# Reading the interface between a minibinder and a Nocardia DUF3052 protein

The starting design is a helical minibinder of 94 residues, modelled against a DUF3052 family protein from Nocardia.

Target sequence: MPVDWVVSAVERFGFARGQLVREIGCADDADREVRGRVEAITGRSLTGSGGHRCPDGLLVWLRAGEGDPVQVLLGCGEAMTARSRLWVLTPKVDRPGHLDPLAVVDAAGRAGLHRVGRVDVFDDWNATGLRLFRGQR

Starting binder sequence: RRSLLDRLSPENREAFLRLRRLDERDPEAARLFVRLYRDYRENPEAREFTGAYSREDLAAYRRRYAPGSPAAADLTEEERAAAFAYFDDVERAL

Predicted starting complex, target first:
């Protein structure tokens, strides 16, 4: 997979210079180029949970067998506003932890989120863009 | 707004919920996926979610369910044929 395609694909996440992006579920299997490009775009390190202020966006690495996807996404939604961007990274088929794409969309809907985009050019991960339903908060 | 689960048949809903808890390498996952496929083909509301899949997803599913694949070794020929018919429907909708 050419590096230039990854750069262009991550730009579609819609993060911007100066934004704070909270990262959830990062582990050794996470795509380092995706993570690095998000940090390059914002100019800030990805942050974990903790005492920092409300994030402008979220980057979530979500895998089957790591708890209920609905509960994870509900927690994300609690940290979001109508302007917040959430991108959920799920393993592609044939990778450990793969979630069927319909399962991701269903969990999002139950969590009060709707799909606004999809990026599938990464080697091991599908990315689903989510936002709060208008009027949910 | 109604969730996808509220739009599916009871059988498909149960299979979907079980599949969410299983590692896809589990032999039961392949059989549950095939049950979901049948309901998707017969339910027009479920078809609107085919856009959740990419062409790369479909290619990987075809490899996983191909004859001789260890991941789907327990599928009957009928079950495999149903899965591939679903993949064809999804690809046609892309």
């Amino acid at each position: 997979m050419p590096v230039d395609w990854v750069v262009s694909a991550v730009e579609r996440f819609g993060f911007a210079r100066g934004q704070l992006v909270r990262e959830i579920g990062c582990a050794d299997d996470a795509d380092r180029e995706v993570r690095g490009r998000v940090e390059a775009i914002t100019g800030r390190s990805l942050t974990g949970s903790g005492g920092h202020r409300c994030p402008d966006g979220l980057l979530v690495w979500l895998r089957a067998g790591e708890g209920d996807p609905v509960q994870v996404l509900l927690g994300c939604g609690e940290a979001m506003t109508a302007r917040s961007r959430l991108w959920v990274l799920t393993p592609k088929v044939d990778r450990p932890g793969h979630l069927d794409p319909l399962a991701v969309v269903d969990a999002a809907g139950r969590a009060g989120l709707h799909r606004v985009g999809r990026v599938d050019v990464f080697d091991d991960w599908n990315a689903t863009g989510l936002r709060l339903f208008r009027g949910q908060r | 707004r109604r969730s996808l689960l509220d739009r599916l048949s009871p059988e498909n809903r149960e299979a979907f919920l079980r599949l969410r808890r299983l590692d896809e390498r589990d032999p039961e996952a392949a059989r549950l996926f095939v049950r979901l496929y049948r309901d998707y083909r017969e339910n027009p509301e479920a078809r609107e979610f085919t856009g959740a899949y990419s062409r790369e997803d479909l290619a990987a599913y075809r490899r996983r369910y191909a004859p001789g694949s260890p991941a789907a070794a327990d599928l009957t020929e009928e079950e495999r044929a149903a899965a591939f018919a679903y993949f064809d429907d999804v690809e046609r909708a892309l």

The binder lies against a target helix and the loops beside it. Binder L4, F16, Y40, F49 and Y53 gather around target L102, while binder Y53 and Y61 hydrogen-bond to target D100. Salt bridges include binder R20 to target D106, binder D57 to target R118 and binder R64 to target D94.

All structures here are computed, and every effect on binding is an estimate that no experiment has tested. Changes are always in the binder, and each mutant is compared with the parent, meaning the best design so far.

## The binder's loops and first helix

Is it correct to say that the Y53→F mutant outperforms the parent in predicted binding?

Prediction: Incorrect; it underperforms. Y53 hydrogen-bonds to target D100 and rests against D100, P101 and L102. Phenylalanine keeps the ring but lacks the hydroxyl, and the mutant cannot be placed reliably on the target. The lost hydrogen bond is a likely cause.

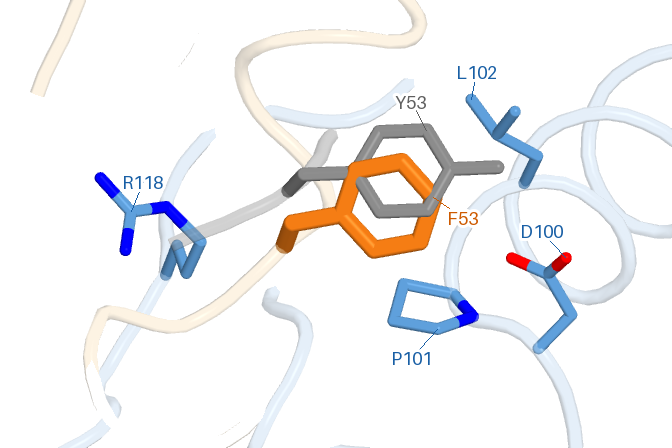
Y53→F beside target D100, P101, L102 and R118, with the old side chain gray, the new one orange and target residues blue. Each close-up shows one of several predicted models, with close polar atoms joined by dashes; only those that persist from model to model count as bonds in the text.

Do F16→Y and E24→G together give better predicted affinity than the parent has?

Prediction: Yes, better affinity, and this mutant becomes the parent. In helix 1, F16 lies against target L102, A103 and D106, whereas Y16 concentrates on A103 and hydrogen-bonds to its backbone. In the following loop, E24's contact with target H98 gives way to a backbone-to-backbone hydrogen bond from G24. Binder D23 also gains a hydrogen bond to the backbone of target G97. Glycine's flexibility may let the loop settle closer, but the pair does not show which change helps.

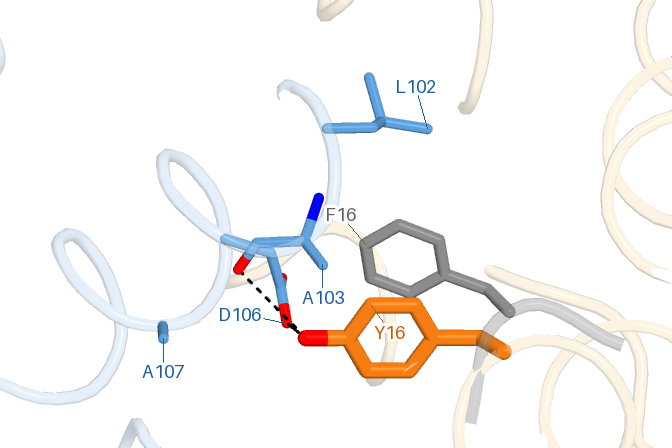
F16→Y with target L102, A103, D106 and A107.

Would Y53→F be expected to strengthen this new parent's grip?

Prediction: No, it weakens the grip greatly. The parent's Y53 still bonds to target D100, and without the hydroxyl the model again finds no dependable arrangement. The new loop contacts apparently cannot compensate.

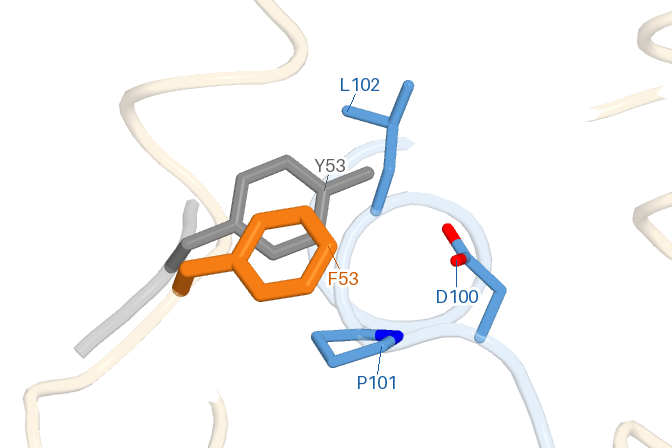
Y53→F with target D100, P101 and L102.

If the D23→F mutant were made, would it be expected to lose grip?

Prediction: Yes, its grip would loosen sharply. D23 touches target P96 and hydrogen-bonds to the backbone of G97. A phenyl ring cannot make that bond and needs more room, which may explain why the mutant's position on the target becomes uncertain.

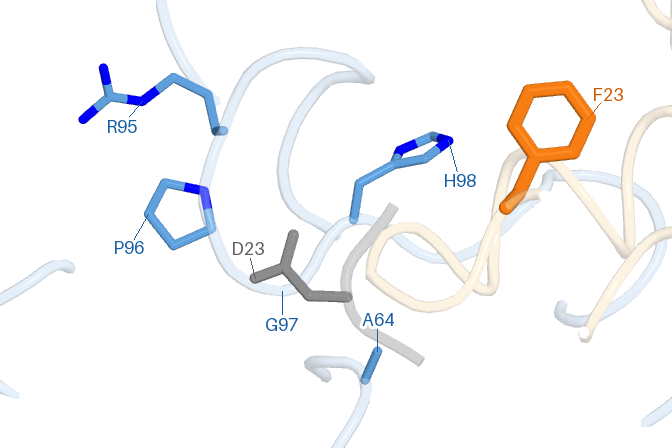
D23→F, laid onto the parent's pose, with target A64 and R95 through H98.

## The framework and the face toward the target helix

What's the verdict on R7→F with Y86→F?

Prediction: Favorable; binding improves, and both changes carry forward. Neither position 7, in the opening loop, nor position 86, in helix 5, touches the target steadily before or after. Binder A52 regains an earlier contact with target P101, while binder D6 loses a salt bridge to target R110. The contacts do not explain the gain or assign it to either change.

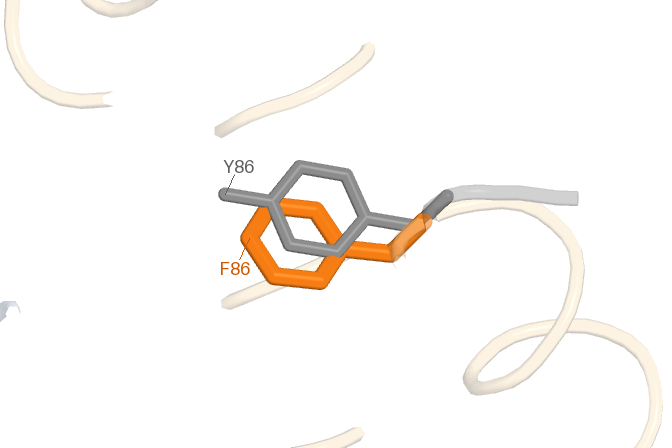
Y86→F, with no target residue close enough to draw.

Do R20→L and Y53→H strengthen the binder's modelled hold?

Prediction: No, binding gets much weaker. In this parent, R20 forms a salt bridge with target D68 and touches P69, though it sits near the like-charged R110. L20 offers only contact with target A103. H53 keeps the hydrogen bond to target D100 and adds a backbone bond to R118, but no longer nestles against D100. The lost charge, the shorter ring or both could be responsible.

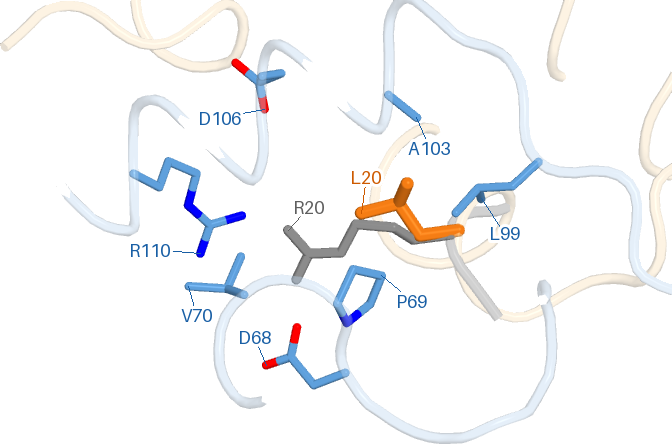
R20→L with target D68, P69, A103, D106 and R110.

Is it correct to say that the A46→L mutant outperforms the parent in predicted binding?

Prediction: Correct; it outperforms the parent and replaces it. Position 46, in helix 3, has no steady target contact with either side chain. Elsewhere, binder L32 now meets target D100, binder L36 meets target L102, and binder R20 switches its salt bridge from target D68 back to D106. The larger leucine may adjust how the binder's helices fit together, bringing helix 2 into play.

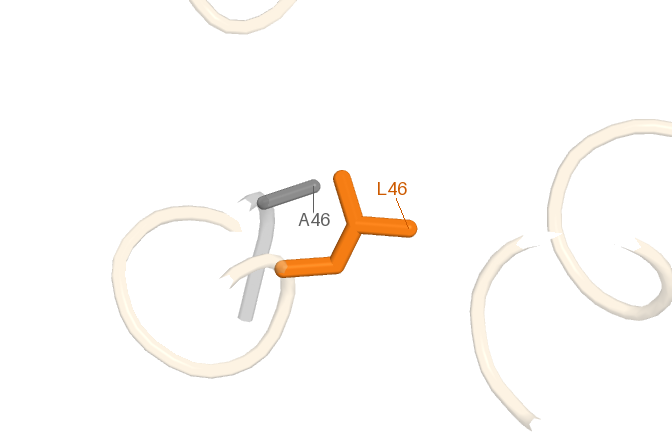
A46→L, with no target residue within drawing range.

Does Y16→F give better predicted affinity than the parent has?

Prediction: Yes, better affinity, so the new parent has its original phenylalanine back. By now Y16 only grazes target L102, A103 and D106, whereas F16 sits firmly against L102 and D106. A plain nonpolar ring seems to suit the leucine better. This hints that G24 drove the earlier paired gain, although the surroundings have since changed.

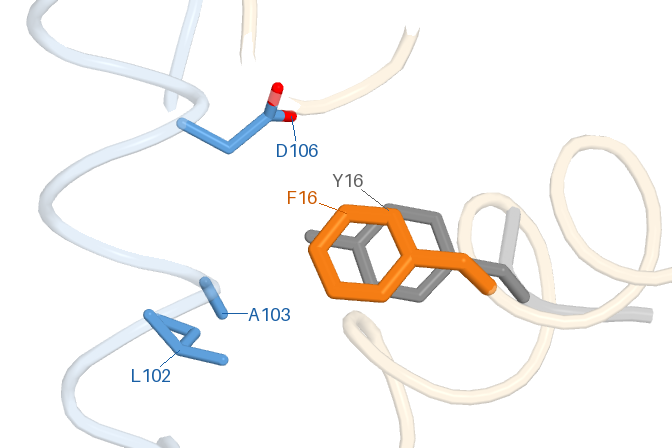
Y16→F with target L102, A103 and D106.

## The edges near target G97, R115 and V93

Would D23→I be expected to strengthen the binder's grip?

Prediction: No, it weakens the grip greatly. D23 touches target G97 and bonds to its backbone, while I23 makes no steady contact. The bond from binder G24 to target H98 disappears too, as does the salt bridge from binder R21 to target D68. The aspartate appears to hold this whole stretch in place.

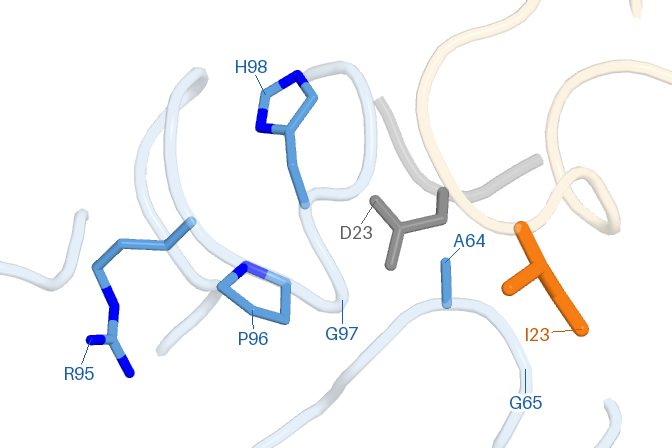
D23→I with target A64, G65 and R95 through H98.

If the mutant with F49→L and A52→N were made, would it be expected to lose grip?

Prediction: Yes, its grip would loosen considerably. Both positions lie in helix 3, and position 49 only brushes the target with either side chain. N52 keeps alanine's contacts with target V105 and R115, adding a hydrogen bond to R115 and a backbone bond to R118. However, binder L32 and L36 lose their hold on target D100 and L102. The new bonds may come at the expense of overall fit, though neither change is isolated.

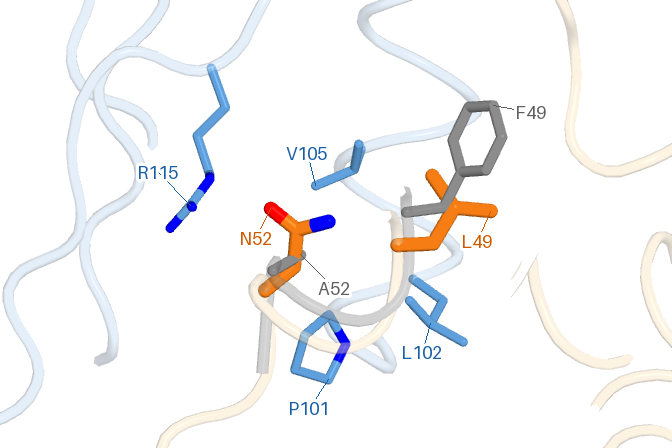
A52→N and F49→L with target P101, L102, V105 and R115.

What's the verdict on G51→W?

Prediction: Unfavorable, with much weaker binding. G51, in helix 3, makes a backbone hydrogen bond to target R115. W51 keeps it and lays its ring against target V105 and R115, but binder D23 and L32 lose their close fit to target G97 and D100. The bulk may shift the binder, or the backbone here may prefer glycine.

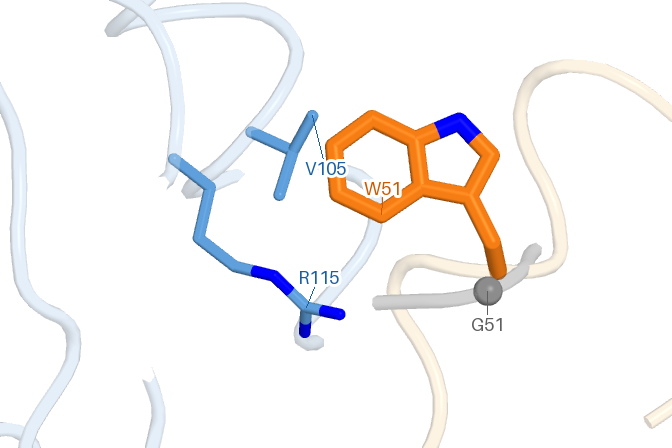
G51→W with target V105 and R115.

Does A52→P strengthen the binder's modelled hold?

Prediction: No, binding gets far weaker. A52 rests against target V105 and R115. P52 leaves R115, touches P101, L102 and V105, and makes a backbone bond to R118, while binder L32 and L36 again disengage. Proline's rigid ring may distort the end of helix 3, just ahead of binder Y53.

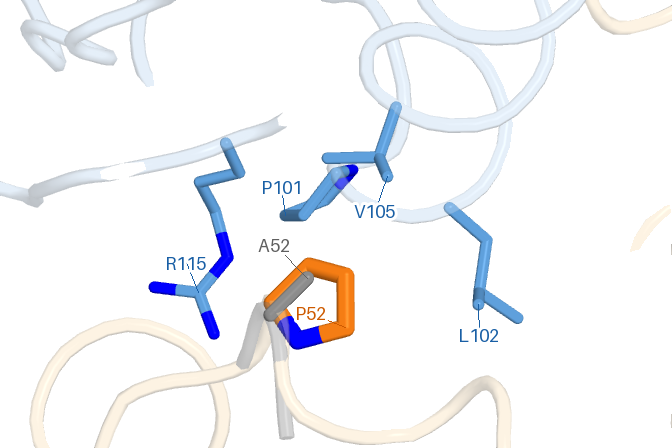
A52→P with target P101, L102, V105 and R115.

Is it correct to say that the mutant with L17→Q and Y61→G outperforms the parent in predicted binding?

Prediction: Incorrect; it underperforms by a wide margin. Y61, in helix 4, lies against target V93 and H98 and hydrogen-bonds to H98 and D100. Glycine loses all of this. That is a plausible cause, but L17→Q could also disturb helix 1, even though position 17 makes no steady target contact in either form.

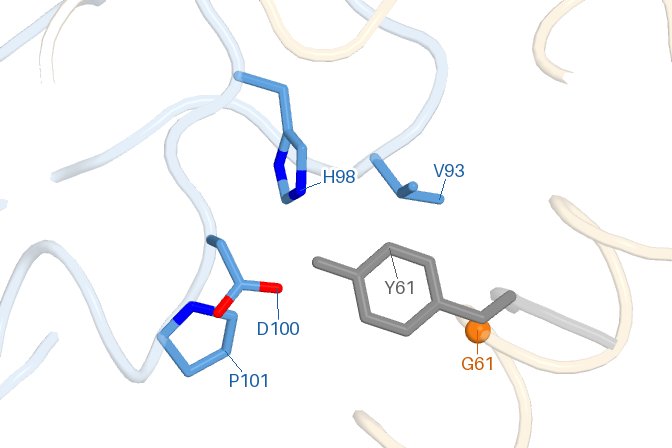
Y61→G with target V93, H98, D100 and P101.

## The binder's N-terminal region and the interface rim

Do R1→L and R20→Y give better predicted affinity than the parent has?

Prediction: No, poorer affinity. Position 1 touches target F133 either way. Y20 lies against target P69, A103 and A107 and hydrogen-bonds to D106 and R110, but gives up arginine's salt bridge to D106. Binder R21 also loses its bridge to target D68. Charge pairing may matter more here than added surface, though R1→L clouds the comparison.

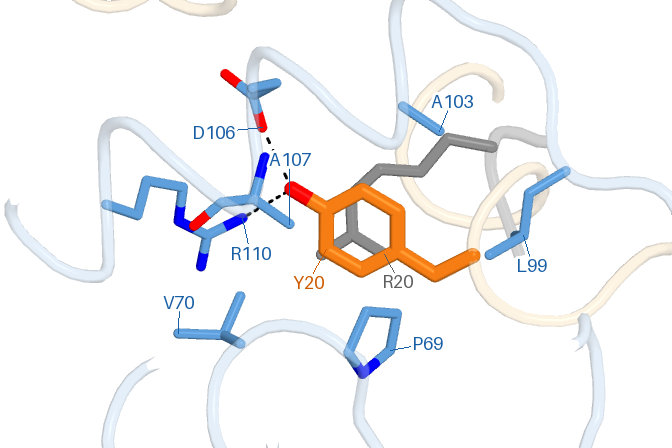
R20→Y with target P69, A103, D106, A107 and R110.

Would S9→P be expected to strengthen the binder's grip?

Prediction: No, it weakens the grip greatly. Neither residue at this loop position contacts the target steadily, yet binder R21, D23 and L32 all lose contacts. Proline may reshape the approach to helix 1, but nothing at the site itself explains so large a drop.

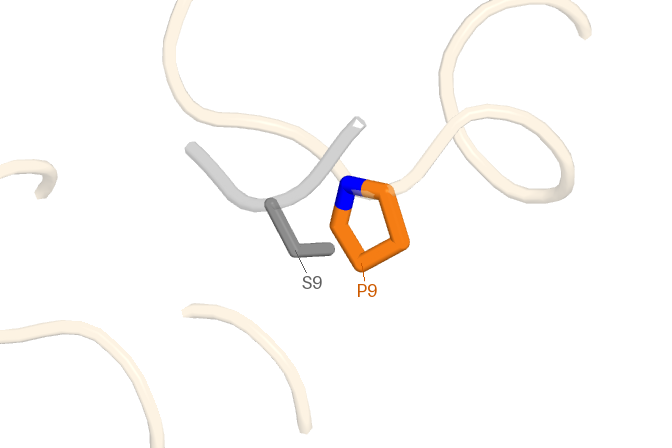
S9→P, with no target residue near enough to show.

If the A52→E mutant were made, would it be expected to lose grip?

Prediction: Yes, its grip would loosen. E52 keeps alanine's contacts with target V105 and R115, and adds a salt bridge to R115 and a backbone bond to R118. Meanwhile, binder G51 loses its backbone bond to target R115, and binder L36 leaves target L102. As with asparagine and proline, a larger residue seems to cost more in fit than it gains locally.

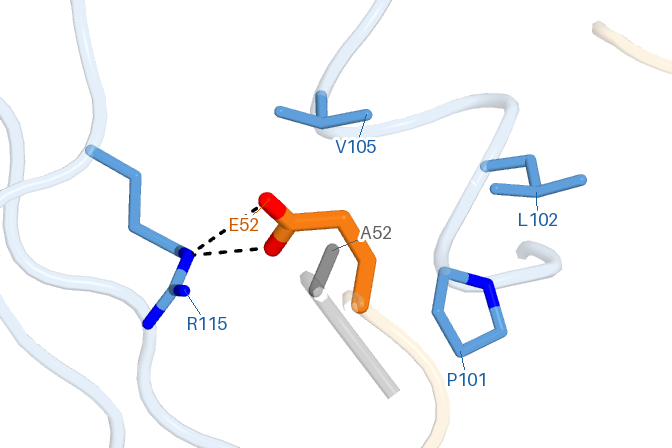
A52→E with target P101, L102, V105 and R115.

What's the verdict on D23→S?

Prediction: Unfavorable, with weaker binding, though the drop is smaller than with phenylalanine or isoleucine. S23 only skims target A64, R95, G97 and H98, without aspartate's bond to the G97 backbone. Being small and polar may limit the damage, but serine is probably too short to substitute.

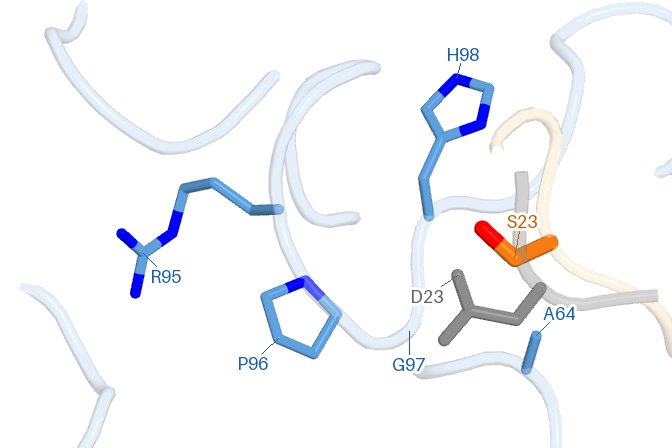
D23→S with target A64 and R95 through H98.

Do L4→F and G51→L strengthen the binder's modelled hold?

Prediction: No, binding gets weaker. F4 keeps leucine's contact with target L102 and adds a backbone bond to D106. L51 keeps glycine's backbone bond to target R115. Binder L32 and L36 lose their contacts, however. The result echoes G51→W, but either enlargement could be at fault.

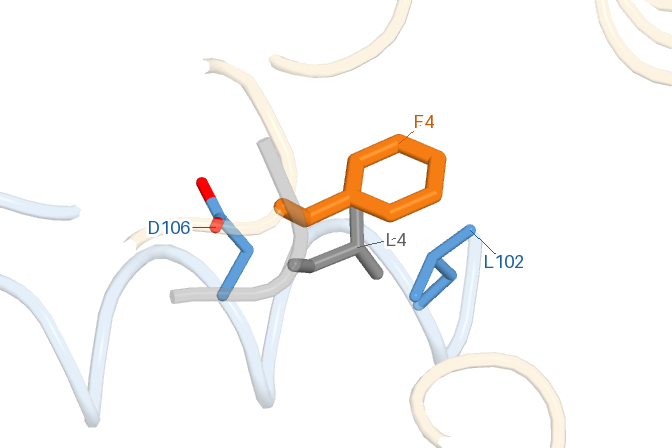
L4→F with target L102 and D106.

Is it correct to say that the mutant with D23→L and S54→L outperforms the parent in predicted binding?

Prediction: Incorrect; it falls far short, and the model cannot settle on a trustworthy complex. D23 hydrogen-bonds to the backbone of target G97, and S54, in the loop before helix 4, to target D120. Leucine's side chain can make neither bond. The single changes at position 23 suggest that D23→L could be enough, leaving the share of S54→L unknown.

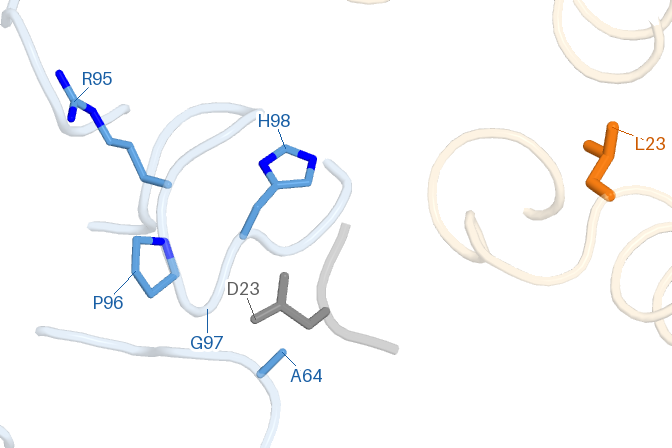
D23→L, laid onto the parent's pose, with target A64 and R95 through H98.

## The whole interface

The best design is the parent produced by Y16→F. It differs from the start by R7→F, E24→G, A46→L and Y86→F, is predicted to bind far better, and has a confidently modelled interface. Of those four positions, only 24 touches the target steadily.

Final binder sequence: RRSLLDFLSPENREAFLRLRRLDGRDPEAARLFVRLYRDYRENPELREFTGAYSREDLAAYRRRYAPGSPAAADLTEEERAAAFAFFDDVERAL

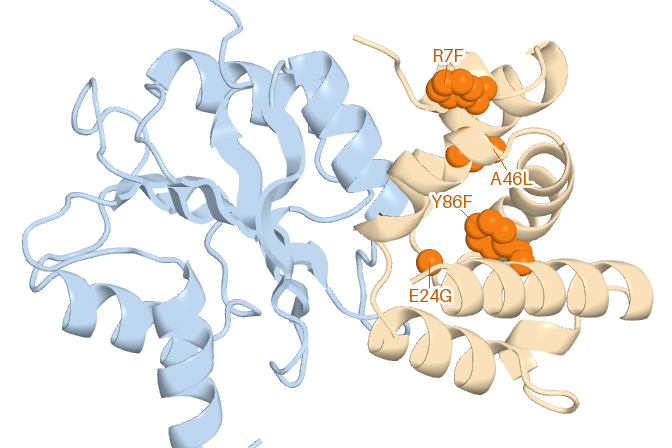
The final complex, with the target pale blue, the binder pale orange and side chains that differ from the start as orange spheres.

The predictions favor a binder that covers target L102 with nonpolar side chains, here L4, F16 and L36, and meets target D100 with the tyrosines Y53 and Y61. The evidence is clearest for the hydroxyl of Y53. Along the target's G97 and H98 backbone, they favor aspartate at binder position 23, probably helped by glycine at 24. Near target V105 and R115, they favor the small G51 and A52.

Around this center, the favored design pairs binder R20, R21 and R64 with target D106, D68 and D94, binder D57 with target R118, and binder S54 with target D120. None of these binder residues is changed on its own, so their individual worth is less certain.

The predictions argue against nonpolar side chains at binder position 23, larger residues at 51 or 52, and proline at 9. Hydrophobic changes away from the interface, such as A46→L, can help, while an extra hydrogen bond or salt bridge tends not to pay when contacts elsewhere slip.